Nanobody variants against a gammaproteobacterial C-type lysozyme inhibitor domain

The target is a C-type lysozyme inhibitor domain-containing protein from a Gammaproteobacteria bacterium.

Target sequence: MSQIKKFFSLLLFYFTVIHTNSANELFVCTSMNQDNNTTDNWLLNNDNNTIEKSNTYSDDTLGGFKITKSDNKSLIWEKVTSKNRNTYVLDKNTMRQSITLLSISEDGKMTLDKRFFATCQSIKSSSVK

Starting nanobody, numbered sequentially along the chain: QVQLVESGGGLVQAGGSLRLSCAASGITLSTSVVGWYRQAPGKERELVAGIIVEYDYPYYADSVKGRFTISRDNAKNTVYLQMNSLKPEDTAVYYCAAHRPFSDDAKYWGQGTQVTVSS

Co-folded model of the target and the binder:
Amino acid sequence: MSQIKKFFSLLLFYFTVIHTNSANELFVCTSMNQDNNTTDNWLLNNDNNTIEKSNTYSDDTLGGFKITKSDNKSLIWEKVTSKNRNTYVLDKNTMRQSITLLSISEDGKMTLDKRFFATCQSIKSSSVK
Amino acid sequence: QVQLVESGGGLVQAGGSLRLSCAASGITLSTSVVGWYRQAPGKERELVAGIIVEYDYPYYADSVKGRFTISRDNAKNTVYLQMNSLKPEDTAVYYCAAHRPFSDDAKYWGQGTQVTVSS
């Protein structure tokens, strides 16, 4: 028996001991818009306080979200670009989401474009002790 | 029977302050989104500040950041705009508008209050 094989097996065993203590939560939010039924998936990572839209076809439109407020009542996050400011409020008690779209003109003037509403379901990825 | 009534406008010198009030009846502001808009003569109406009232979450146009503060008093069903360090370019008719929560896109406007800032 090669000592190299034993060493490599022990190293592989230590490397596979996973310390994952991430408290991920997935919010599946379905639009209440009467014209269509759109579902967005939001992945919250409580360890690093980040939120992202979960989509396997992700490109530039899925990034750039910042959590701006988080308490026992609400989670609020925004995406701000040169042309838009989109604010997402999740009510933690009702699991309802509101989405407020502001457009920003070239001279910096804001206009309230539209509000959407959604109903969300929470799926947690970690166990709680 | 929704009614929004703005008040607190007037004539003020540059560098002065005014506090505008938007008092509502027939709609509960504490579950609404409220915006303060202004319209100067010959210009389009523009949003200067807004608030998601239930969560006390404010917005400000860049032109008023640090000078204007939006706030609420849910017991009085009223939203305020504190305007400090006023400039002549803030001269406009100021309107409040409210969106109903979570049920439809209905938006209600007040009649406006004149703000005039002299140099």

All structures here are computed, and every statement about binding rests on those models rather than on measurement.

Y59M, in CDR2, gives a poorer predicted binder than the starting design, which remains the template. The tyrosine lies against the target's R85, T87 and L102 and hydrogen-bonds to T87. Methionine retains only the R85 contact, although the binder's A61 now reaches the target's M110. It probably offers too little polar chemistry in return for the lost ring and hydroxyl.

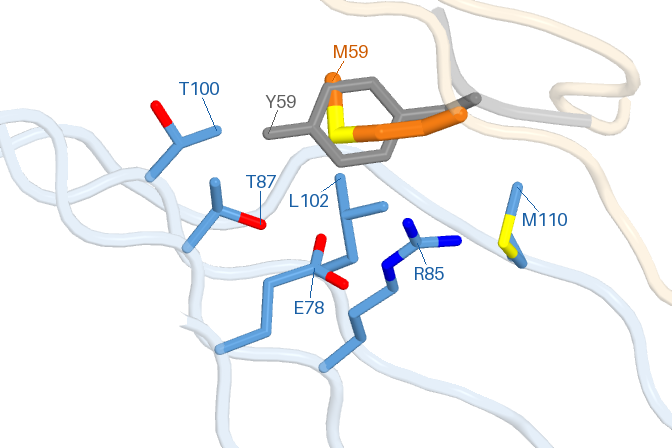
Y59M, with the old side chain in gray, the new one in orange and target residues including R85, T87 and L102 in blue. These views use one predicted model apiece and draw its polar contacts as dashes; only those that persist from model to model count as bonds in the text.

Y59D is predicted to be advantageous and becomes the template. Aspartate also gives up the tyrosine's contacts, but it forms a salt bridge with the target's R85, which plausibly outweighs its closeness to the target's acidic E78. Nearby, the binder's Y60 backbone hydrogen-bonds to R85, and its L47 and A61 meet the target's L102 and M110. The binder's V33 loses the target's R115, and its Y57 loses E78.

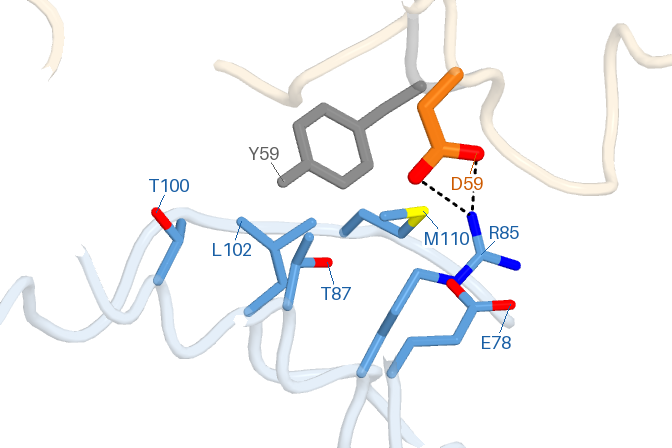
Y59D beside the target's E78, R85 and T87.

Combining E54L, Y57F, D59E and S103R yields a far poorer predicted binder, and the template is unchanged. The nanobody docks differently. E54 had formed a salt bridge with the target's K73, Y57 a hydrogen bond with T68, and the S103 backbone another with R115. These and the R85 salt bridge disappear. F57 now rests on the target's L26, V28 and N41, while E59 hydrogen-bonds to N41 and T56. No single substitution can be blamed.

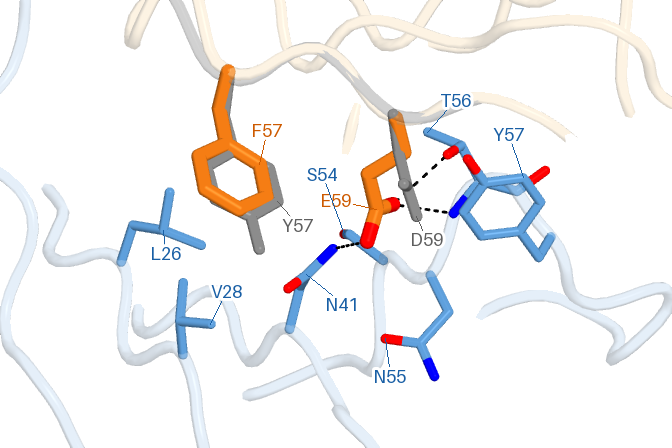
Y57F and D59E near the target's L26, V28, N41 and T56, with the old binder superposed on the new pose.

The variant carrying E54Y, D59E, P101D and D104E is predicted to be severely damaged and is set aside. It has no reliable placement on the target. The substitutions remove the acid paired with the target's K73, lengthen the one paired with R85, and alter CDR3 where P101 meets S98 and R115 and D104 meets F117. D59E preserves charge, but its own effect cannot be separated out.

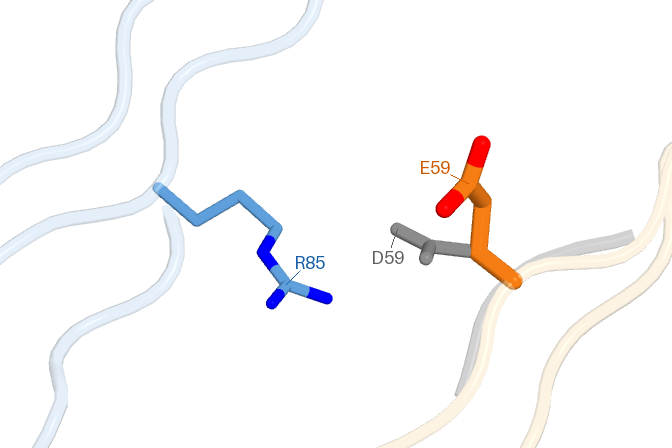
D59E near the target's R85, with the variant superposed on the template's pose.

With Y55K, Y57L, P101Y and S103N, predicted binding is much poorer, so the template stays. The model cannot settle on a complex. Both CDR2 tyrosines had touched the target's I76, with Y55 hydrogen-bonding to D91 and Y57 to T68. Losing both rings while changing two CDR3 residues whose backbones bond to the target's R115 may disturb both loops at once.

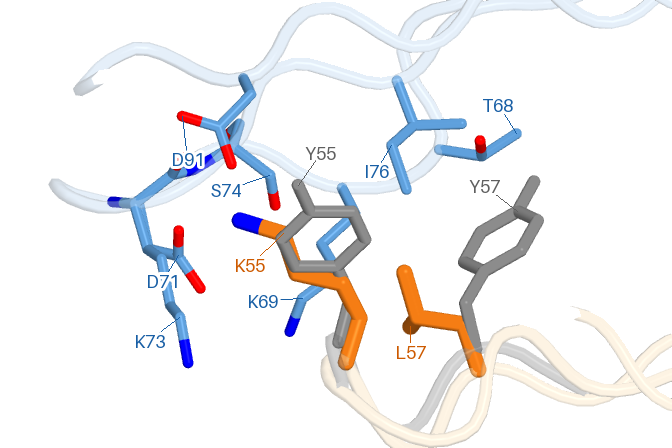
Y55K and Y57L near the target's T68, K73, I76 and D91, with the variant overlaid on the template's pose.

H99W, P101W, F102Q and D104S, all in CDR3, are together predicted to be very damaging and are not kept. In the template, H99 hydrogen-bonds to the target's R115, and F102 lies across V89, D91 and R96 through S98. No dependable pose remains. Two bulky tryptophans may crowd the loop, while glutamine offers less nonpolar surface than phenylalanine.

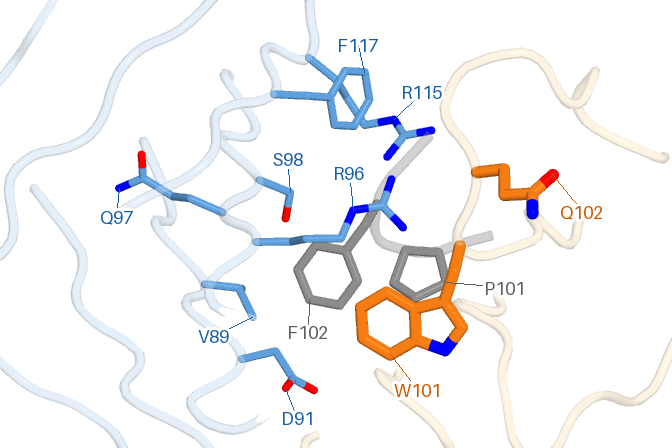
F102Q and P101W near the target's V89, R96, S98 and R115, with the variant overlaid on the template's pose.

A far poorer predicted binder results from Y55I, Y57W, D59R and D104M, leaving the template in place. Its position on the target is uncertain. Both tyrosine hydroxyls are gone, and an arginine replaces the acid facing the target's R85. Charge repulsion is a reasonable suspect, though this variant does not isolate it.

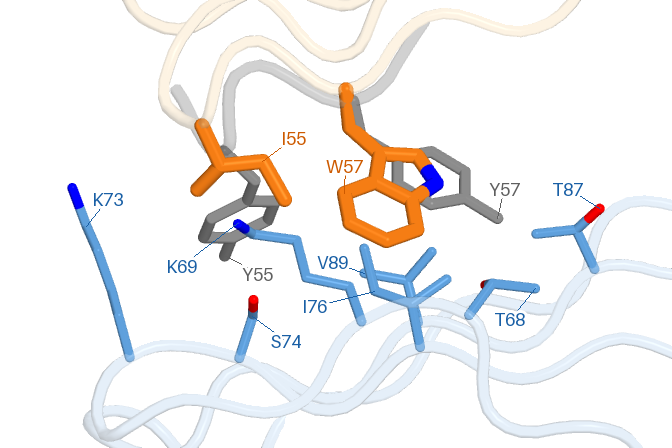
Y57W and Y55I near the target's T68, I76 and V89, with the variant placed in the template's pose.

S32W and V33F in CDR1, together with P101G and F102Y in CDR3, give a better predicted binder, and all four enter the template. The pose shifts. Neither CDR1 position had a consistent contact, but F33 now sits against the target's T100, L112 and R115, and W32 grazes R115. G101 only brushes R115, losing the proline's backbone hydrogen bonds. Y102 leaves the phenylalanine's site around the target's V89 and R96, touches M32 and pairs backbone to backbone with R115.

In the same model, the binder's Y57 regains its hydrogen bond to the target's E78 but loses K69, and H99 lets go of R115. The binder's L47 and I52 pick up the target's T111 and T87. New aromatic packing and a more flexible CDR3 could both contribute, so the credit belongs to the group.

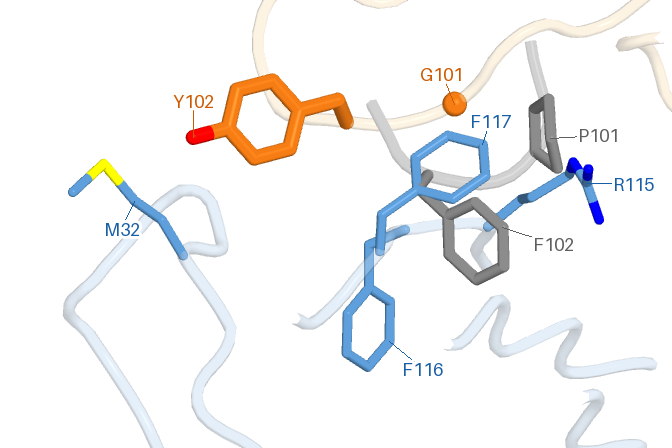
F102Y and P101G near the target's M32, R115 and F117, with the old binder superposed on the new pose.

Reverting one of these with Y102F is predicted to be tolerated, with no clear change, and the template keeps tyrosine. The ring touches the target's N33 instead of M32, and the backbone bond to R115 persists. The hydroxyl therefore seems dispensable.

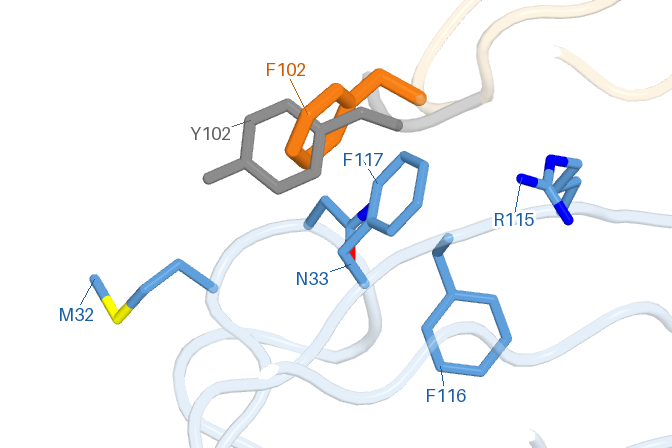
Y102F beside the target's M32, N33 and R115.

The set E54L, H99R, G101L and Y102G is predicted to be highly damaging and is dropped. No trustworthy complex emerges. It removes the salt bridge to the target's K73 and the ring against M32, and replaces the histidine touching L112. An arginine there might also be repelled by the target's R115.

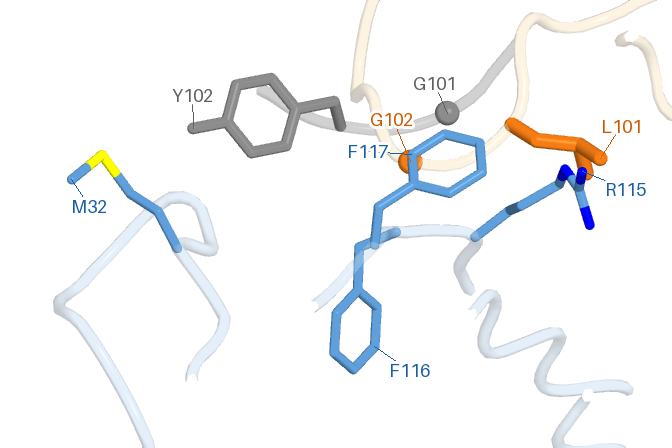
Y102G and G101L near the target's M32, R115 and F117, with the variant placed in the template's pose.

F33H, Y57V, D59L and Y102R make a much poorer predicted binder, and none is carried forward. The docking is unresolved. Leucine cannot form the salt bridge to the target's R85, valine cannot hydrogen-bond to T68 or E78, and more polar residues replace both rings near R115. Any of these could matter.

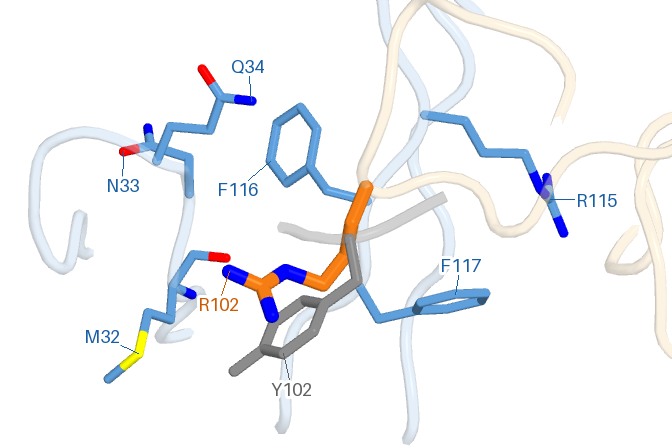
Y102R near the target's M32, Q34 and R115, with the variant superposed on the template's pose.

Predicted binding falls steeply with W32S, E54L, H99R and Y102F, so the template stands. Again there is no credible pose. Y102F is tolerated alone and W32 has only a glancing contact. Suspicion thus falls on losing the salt bridge to the target's K73 or putting arginine beside its L112, without proof for either.

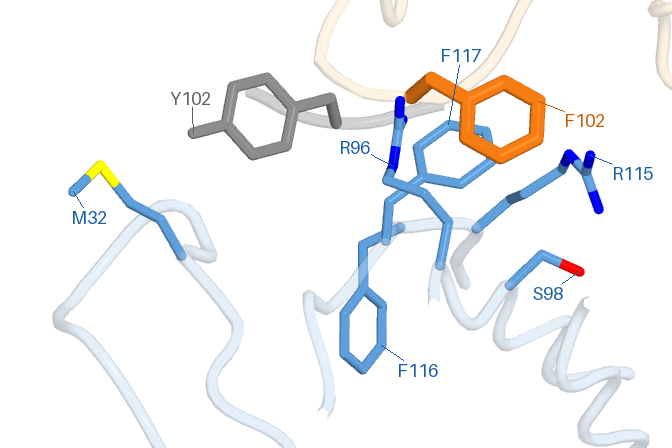
Y102F near the target's M32, R115 and F117, with the variant overlaid on the template's pose.

Together, F33S, Y57L, Y102G and S103N are predicted to be severely damaging and are discarded. The model finds no convincing arrangement. S103 has no lasting contact in this template, so the likelier cause is the removal of three rings, which had covered the target's L112, I76 and M32 among other residues.

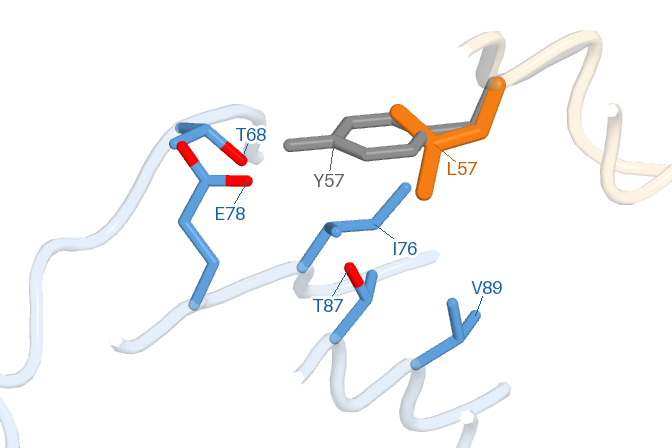
Y57L near the target's T68, I76, E78 and T87, with the variant placed in the template's pose.

F33K alone produces a far poorer predicted binder, and the template retains phenylalanine. The ring had nestled against the target's T100, L112 and R115, whereas the lysine variant cannot be placed with confidence. A positive charge probably suits neither the nonpolar leucine nor the neighboring arginine. This shows that position 33 is sensitive, though not that V33F caused the earlier gain.

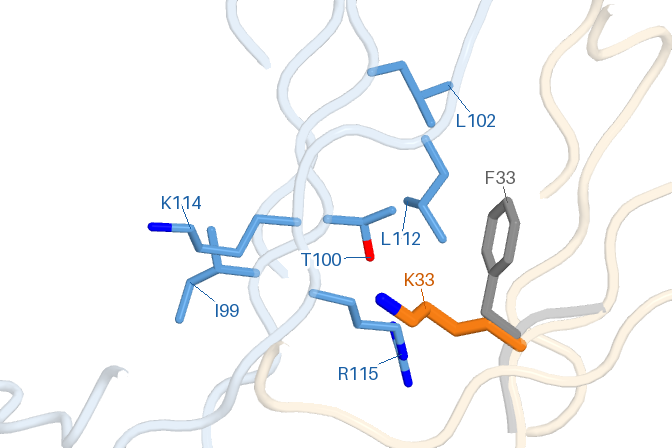
F33K near the target's T100, L112 and R115, with the variant superposed on the template's pose.

Y55V is predicted to be tolerated, leaving binding about level, and tyrosine stays in the template. The tyrosine touches the target's K73, S74, V89 and D91, hydrogen-bonding to D91 and, through its backbone, to K69. Valine touches only I76 and V89. The binder also loses the E54 salt bridge to K73 and the L47 backbone bond to M110, while its F33 and I52 gain the target's L102 and V89. Nonpolar packing may compensate, and the K73 salt bridge appears not to be essential.

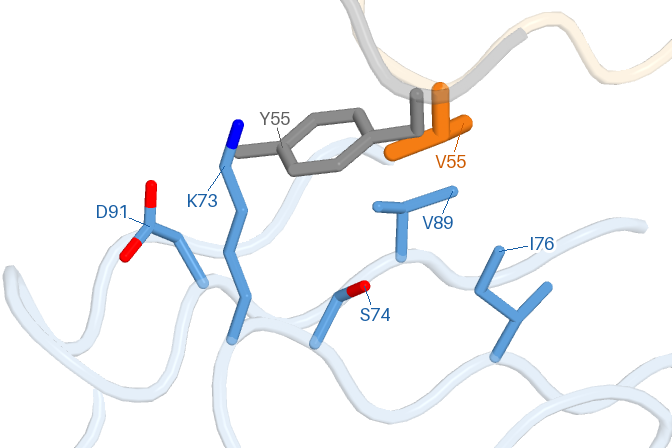
Y55V among the target's K73, S74, I76, V89 and D91.

R100K in CDR3 is neither a better nor a poorer predicted binder, and the template keeps arginine. Both residues hydrogen-bond to the target's R115 through their backbone, which probably explains why this conservative exchange matters little.

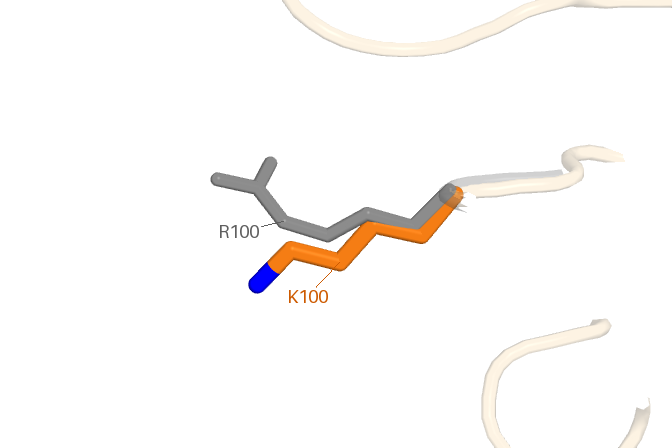
R100K, with no target residue close enough to be drawn.

The best design overall carries S32W, V33F, Y59D, P101G and F102Y. It is a far better predicted binder than the starting nanobody, and its interface is modelled with confidence.

Final sequence: QVQLVESGGGLVQAGGSLRLSCAASGITLSTWFVGWYRQAPGKERELVAGIIVEYDYPDYADSVKGRFTISRDNAKNTVYLQMNSLKPEDTAVYYCAAHRGYSDDAKYWGQGTQVTVSS

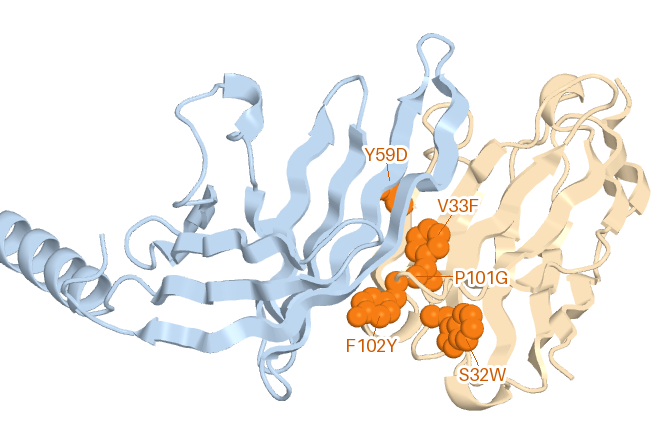
The final complex, with the target in pale blue, the binder in pale orange and side chains that differ from the start as orange spheres.

For this target, the predictions favor aspartate at binder position 59, facing the target's R85, and a nonpolar side chain such as phenylalanine at 33, against T100, L112 and R115. These positions have the clearest evidence from single substitutions. The models also favor keeping binder Y57 bonded to the target's T68 and E78, framework L47 against M110, and the CDR3 backbone bonded to R115, although these contacts are never tested alone. There is latitude for tyrosine or valine at binder position 55, arginine or lysine at 100, and tyrosine or phenylalanine at 102. The predictions argue against lysine at 33, methionine at 59 and, more tentatively, replacing E54, Y57 or H99, changes that appear only within damaging combinations.